Minibinder swaps against a drebrin-like protein

A methionine on a helix of the target, flanked by a glutamate and an arginine, marked one end of the site studied here. The other end lay on a strand with charged and nonpolar side chains. The target was drebrin-like protein from ray-finned fish (Actinopteri), possibly a single domain of it, and the binder was a 69-residue design with two helices. All structures and binding outcomes were computed, and none was measured.

Target sequence: MTAIDLDTYSLSLLTAKEDIQNPRSSTNWALFTYDGTSNKLKLSDSGAGGAAELAGKLHSSRPLYGFCRVEAPGSGQPRLVMIIWVGEGVEEPRRTVCAGHIPAIKNFFKEAHVFINAHSPAEVTVENINNIVSKIAPPADRLRRQARVADTKETVGTNYRKTNAAMEMRRVNRESFWARSEVRET

Starting binder: SFVPGETYEEYRERRTQYRHLRRHLRRLMRIKGGLERALKSPNVDLEEVRESLRSAKKLIAKAKKEMGQ

A model of the two together, with the target as the first chain:
Amino acid sequence: MTAIDLDTYSLSLLTAKEDIQNPRSSTNWALFTYDGTSNKLKLSDSGAGGAAELAGKLHSSRPLYGFCRVEAPGSGQPRLVMIIWVGEGVEEPRRTVCAGHIPAIKNFFKEAHVFINAHSPAEVTVENINNIVSKIAPPADRLRRQARVADTKETVGTNYRKTNAAMEMRRVNRESFWARSEVRET
Amino acid sequence: SFVPGETYEEYRERRTQYRHLRRHLRRLMRIKGGLERALKSPNVDLEEVRESLRSAKKLIAKAKKEMGQ
């Protein structure tokens, strides 16, 4: 079987992906790898040290997928970067098999704003990542709205004590592959 | 704890996975408790609460399975 398995460890994959998308989470990068010689994707590492910390983890001779939240200059909105790393020491036939998995990886991590294929550390320096991210930043018109400080101490939409848990579960369902799969009625 | 034949890197990976899943499980358990209380409240959408509770229970079970519990 050459197909990638995204199901066996799906909750750890999804929870790491959710943390990185969440600006309130201190976790801002995660690293994914195959479980042994299998085609099962698993969470390998995560942290709060940003792109620099992630880049330091990409020196191995195995395929790695890095997902990172990067602050975009001038926009105030972070960018999500996926690094597809096939280190220089990865040999055939594994290299070809992993190349075949990339479409499924891109679909699973479709929230990423940019995908970077990398084979060496020079391709994933913090400077290179920031340069790539700056090219996808929105135009300057968003910068004109950045200084608006919201003075909204008013509570909004919390009159429904009875529905808070259901709303939280809806957020979890949007984040979770399992719940979305169960909701499909076709 | 260490599993026979496991490398240190495999152990650390398992600990990383456990940390993320445990946090998610705690969140789900809190949500489940809120849903259980909502079942006893007047003026709630009971069908929504029941559906949400089923979803929470399924995700809790999967999280425990991935954690090895």

Each step made one or more swaps in the parent, the best binder up to that point, and was compared with it.

The first step was Q17M. Gln17, on the binder's first helix, lay against target Leu43 and hydrogen-bonded to its backbone. Q17M was expected to improve binding, and the variant became the parent. Methionine gave up the hydrogen bond but touched target Tyr9 and Ser12 as well as Leu43. A flexible nonpolar chain probably suited the space between the tyrosine and the leucine.

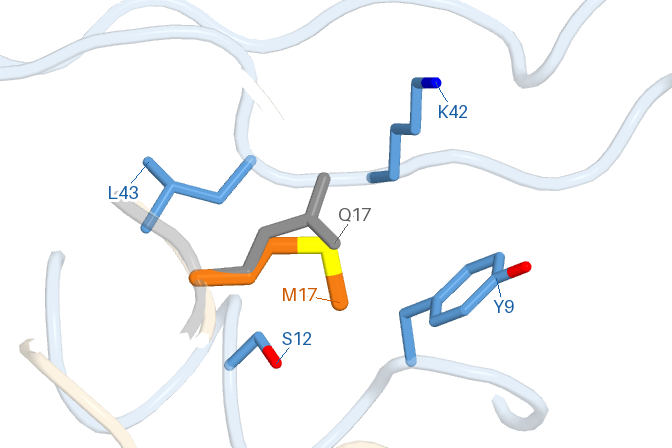
Q17M with target Tyr9, Ser12, Lys42 and Leu43, showing the old side chain in gray, the new one in orange and the target's residues in blue. In every panel, a dashed line is a polar contact in that particular model; the discussion ignores those that don't recur across predictions.

A63S changed an alanine on the binder's second helix that only grazed target Leu11. In silico, the variant's affinity declined relative to the parent, and it was dropped. Serine grazed the same leucine, while binder His24 lost its contact with it. A hydroxyl may have been unwelcome beside this nonpolar side chain.

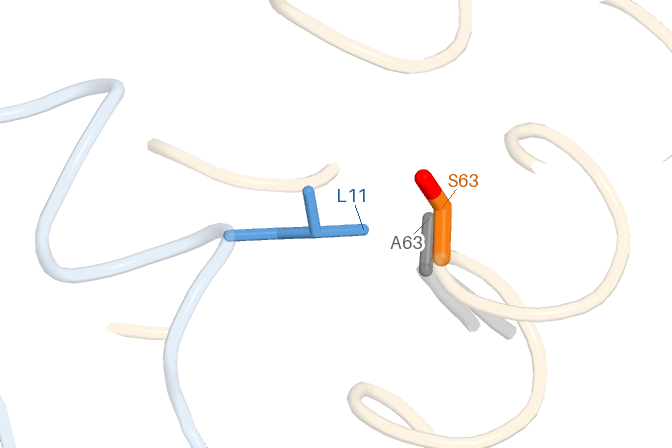
A63S with target Leu11.

E13R+L21I+L35F altered the first helix. Binder Glu13 had formed salt bridges with target Lys42 and Arg62 and a hydrogen bond with Ser44. Binder Leu21 had rested on target Leu11 and Ser12, and binder Leu35 on target Ala165 and Ala166. The substitutions were predicted to reduce affinity sharply and were discarded. No reliable bound arrangement emerged. An arginine facing two positive residues was a plausible cause, but the swaps were not separated.

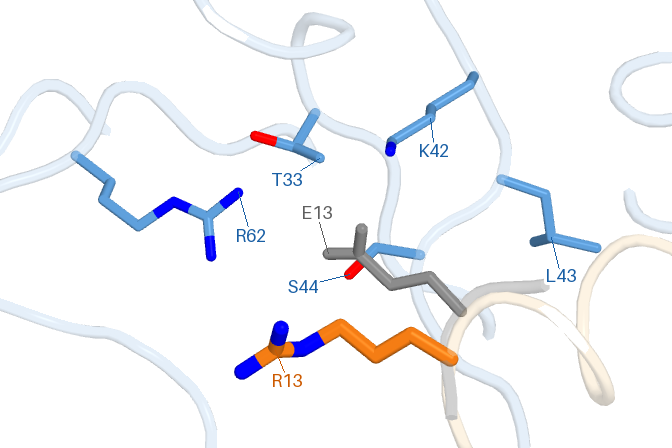
E13R with target Thr33, Lys42, Leu43, Ser44 and Arg62, the variant overlaid on the parent's pose.

L21I+D45E+A56G involved binder Leu21, still against target Leu11 and Ser12, the binder's loop residue Asp45, against target Tyr160, and Ala56 of the second helix, against target Met169. What the set did in the model was greatly reduce binding, so the parent stayed. Isoleucine kept the leucine's partners, but the glutamate and glycine held no lasting contact, and the binder shifted. Glycine may have loosened the helix as well as removing a methyl group from beside Met169, though no single swap could be blamed.

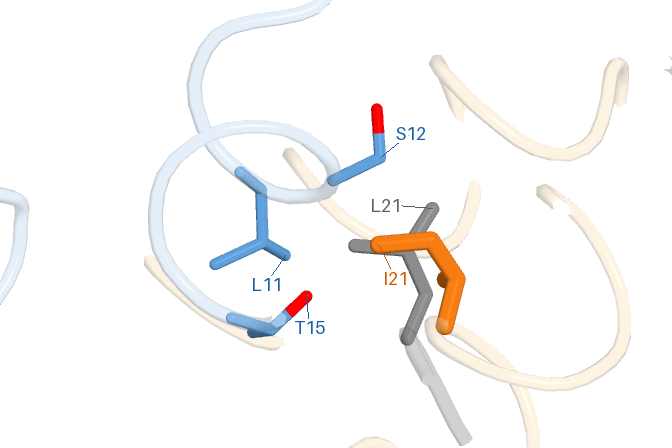
L21I with target Leu11, Ser12 and Thr15.

L59A shortened a second-helix leucine that lightly touched target Leu11, Met169, Val172 and Ala179. The prediction was essentially no change in binding, and the swap was not kept. Alanine only brushed Met169. Binder Leu28 gained contact with that methionine, while binder Lys62 lost its hydrogen bonds to the target backbone. The leucine's light contacts apparently added little in this parent.

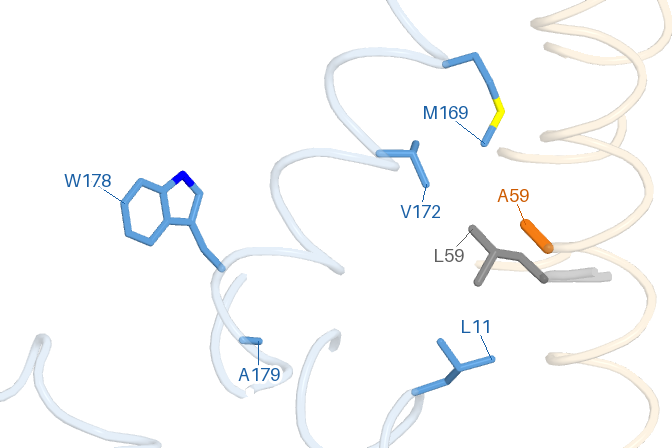
L59A with target Leu11, Met169, Val172, Trp178 and Ala179.

H20F replaced a first-helix histidine that sat on target Ala16 and Leu43 and hydrogen-bonded to Asp19 and Ser46. Model output showed about the same binding, and histidine was retained. Phenylalanine lay against those same residues and target Thr15. Broader packing may have offset the lost hydrogen bonds.

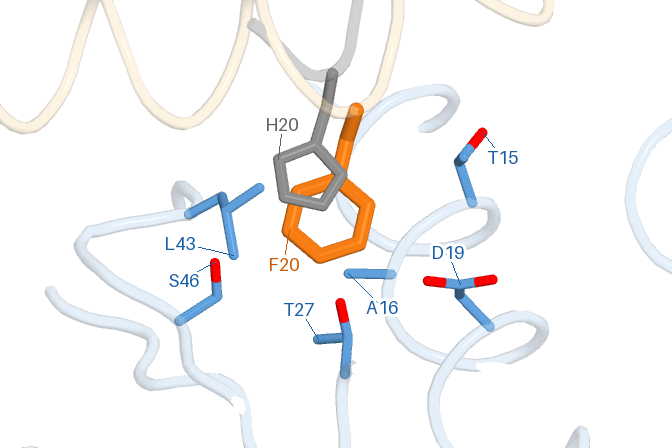
H20F with target Thr15, Ala16, Asp19, Thr27, Leu43 and Ser46.

T16I+M17Q+N43D came next. Binder Thr16 had touched target Leu43 and Asp45, and binder Met17 had touched target Tyr9, Ser12 and Leu43. The binder's loop residue Asn43 had made a backbone-to-backbone hydrogen bond with target Arg161. The combination was expected to leave binding roughly as it was and was not adopted. Isoleucine kept the threonine's partners, glutamine regained its hydrogen bond but lost Tyr9, and aspartate merely skimmed target Asn159. Since methionine had outperformed glutamine on its own, the other swaps may have compensated for the reversal.

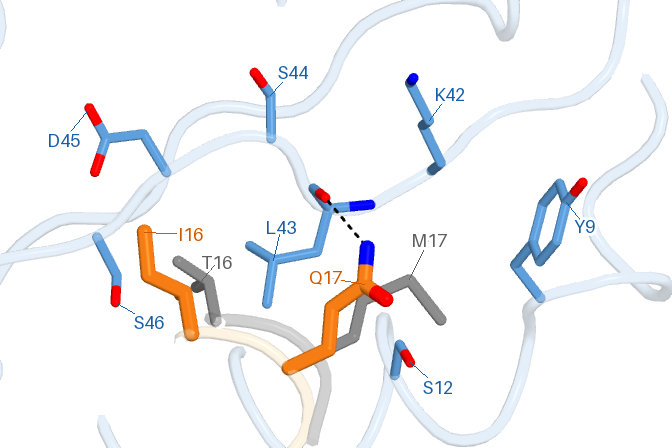
T16I and M17Q with target Tyr9, Ser12, Lys42, Leu43, Ser44, Asp45 and Ser46.

K62W replaced a second-helix lysine that lay along target Leu11 and hydrogen-bonded to the backbone of Asp7 and Thr8. In silico, affinity fell far below the parent's, and the swap was rejected. The variant had no dependable placement on the target. Lost hydrogen bonds alone seemed an incomplete explanation, since L59A had lost them harmlessly, so the bulky ring may also have failed to fit.

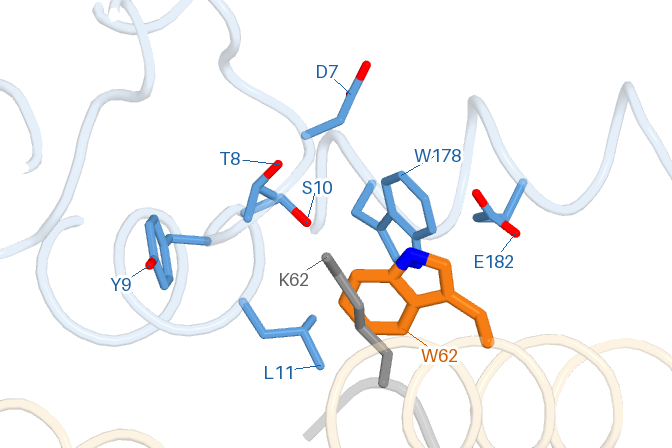
K62W with target Asp7 to Leu11, Trp178 and Glu182, the variant overlaid on the parent's pose.

S52D changed a second-helix serine resting on target Met169. The substitution was predicted to be about neutral for affinity and was not carried forward. Aspartate kept that contact and added a salt bridge to target Arg170. The cost of stripping water from the charges may have cancelled the gain.

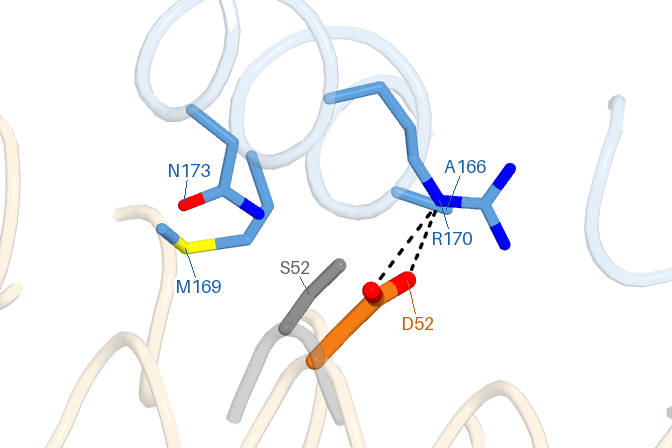
S52D with target Ala166, Met169, Arg170 and Asn173.

T7S+Y8E+G34E changed binder Thr7 and Tyr8, which had no consistent target contact, and Gly34 of the first helix, which grazed target Ala165. Together they boosted modelled binding, and all three entered the parent. Ser7 and Glu8 stayed clear of the target, and Glu34 came near the like charge of target Glu168. Elsewhere, binder Leu28 gained contact with target Met169, and binder Ser52 with target Ala166. Replacing glycine may have steadied the helix, but the new side chains' contacts did not explain the gain, and none was tested alone.

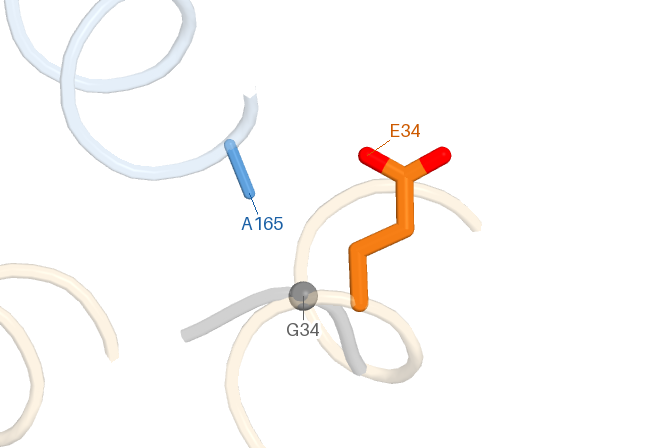
G34E with target Ala165.

T16V removed the hydroxyl from binder Thr16, which lay against target Leu43 and Asp45. The result was a much worse predicted binder, and threonine stayed. Valine kept both contacts, but the salt bridge from binder Glu13 to target Arg62 disappeared, as did hydrogen bonds to the backbone of target Arg161 and Asp7. Isoleucine had been tolerated here alongside other swaps, so a simple need for a polar residue did not fit, and the local contacts left the drop unexplained.

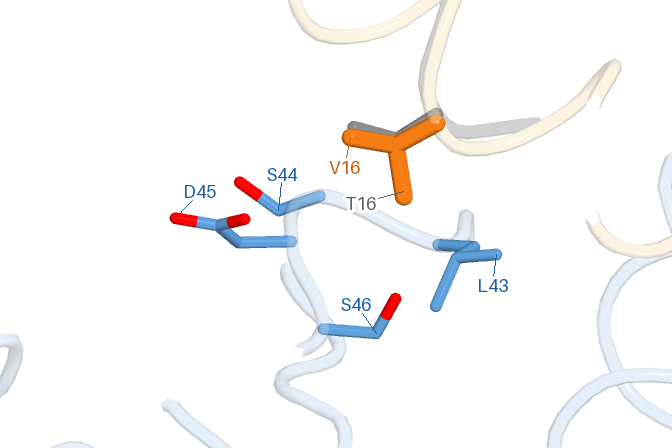
T16V with target Leu43, Ser44, Asp45 and Ser46.

E66F replaced a glutamate near the binder's C-terminus that touched target Tyr9 and Leu11 and hydrogen-bonded to the backbone of Ser10, Leu11 and Ser12 and to the Ser12 side chain. Model output showed severely impaired binding, and the parent was unchanged. Phenylalanine lay against target Leu11, Val183 and Arg184, while binder Glu13 lost its bonds to target Ser44 and Arg62. The carboxylate had probably capped the start of a target helix, accepting hydrogen bonds in a way the ring could not.

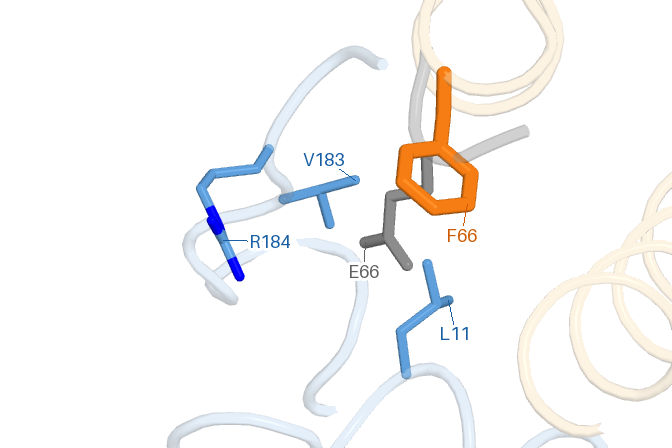
E66F with target Leu11, Val183 and Arg184, the old binder overlaid on the new pose.

L28F+P42Y+S52Y introduced three aromatic rings. Binder Leu28 had touched target Met169, the binder's loop residue Pro42 had brushed target Arg161, and binder Ser52 had touched target Ala166 and Met169. The set was expected to weaken binding greatly and was discarded. Phe28 met target Leu11 and Phe177, Tyr42 met target Lys162, and Tyr52 met target Met169 and Arg170. The binder moved, and its Arg12 lost the salt bridge to target Asp45. The combined bulk likely displaced it.

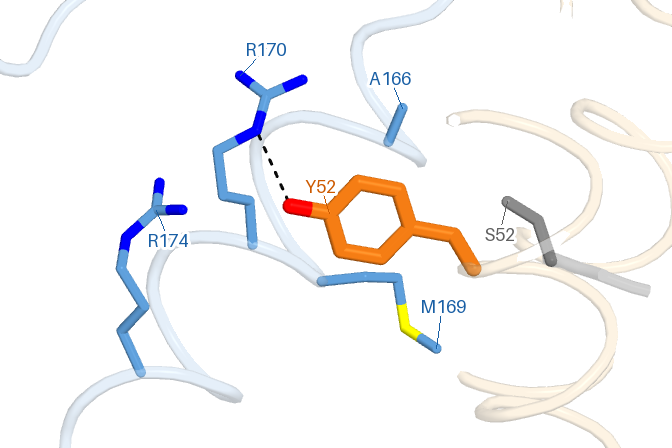
S52Y with target Ala166, Met169, Arg170 and Arg174.

H24L changed a first-helix histidine lying against target Thr15. In silico, the variant's affinity improved over the parent, which it replaced. Leucine kept Thr15 and also reached target Leu11, although binder contacts with target Met169 (from Leu28) and Tyr160 (from the loop's Asp45) were lost. A nonpolar side chain probably matched the leucine and the threonine's methyl group better.

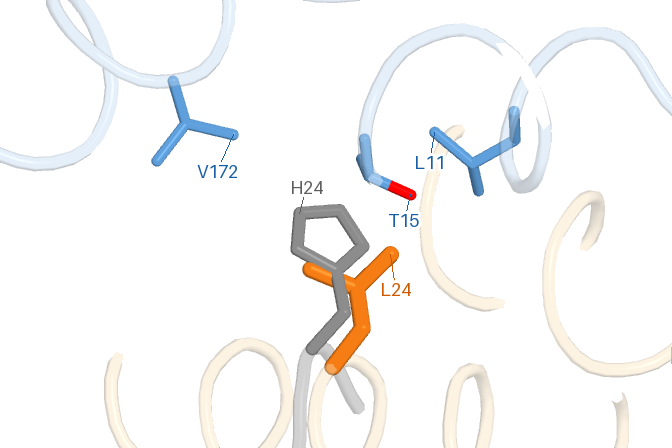
H24L with target Leu11, Thr15 and Val172.

K57E reversed the charge of a second-helix lysine with no persistent target contact. The substitution was predicted to reduce affinity steeply and was not kept. No trustworthy complex was obtained. Direct contacts offered no explanation, though an effect on the binder's own fold or overall charge was possible.

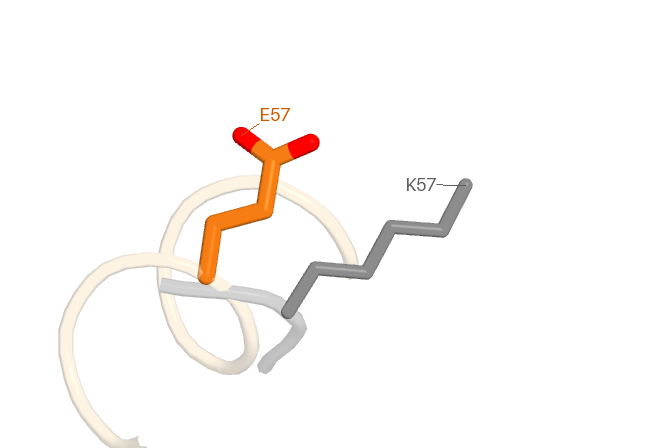
K57E overlaid on the parent's pose, with no target residue near enough to draw.

The best design overall carried T7S+Y8E+Q17M+H24L+G34E. It was predicted to bind far better than the starting design, with a confidently modelled interface.

Final binder: SFVPGESEEEYRERRTMYRHLRRLLRRLMRIKGELERALKSPNVDLEEVRESLRSAKKLIAKAKKEMGQ

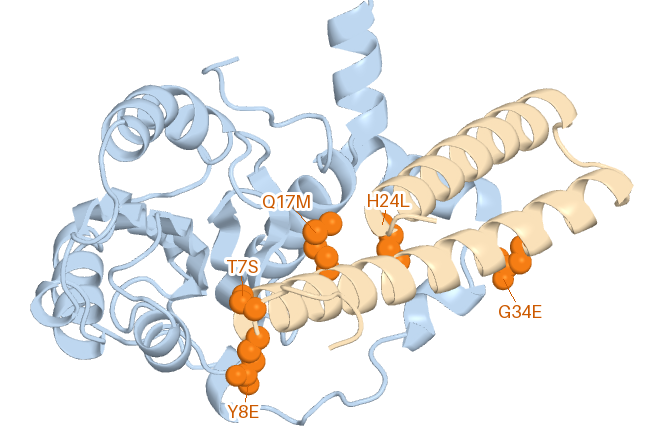
The final complex, with the target in pale blue, the binder in pale orange and side chains that differ from the start as orange spheres.

For this target, the predictions favored nonpolar binder residues at position 17, against target Tyr9 and Leu43, and at 24, against target Leu11 and Thr15. They favored keeping binder Glu66 and Lys62 to hydrogen-bond with the target backbone from Asp7 to Ser12, along with binder Thr16, Lys57 and Ala63. In the final model, binder Glu9 and Glu13 met the positive patch at target Lys42 and Arg62, and binder Arg12, Arg27, Arg30 and Glu48 paired with opposite charges on target Asp45, Glu168 and Arg170. Binder Ile31, Leu35, Ser52 and Ala56 covered the helix around target Met169, though few of these contacts were tested singly.

Phenylalanine at binder position 20, aspartate at 52 and alanine at 59 were tolerated without predicted gain. The predictions disfavored large rings at binder positions 62 and 66, valine at 16, glutamate at 57 and serine at 63. Less certainly, because the swaps came in groups, they also argued against a positive charge at 13, isoleucine at 21, and either glycine or added aromatic bulk around target Met169.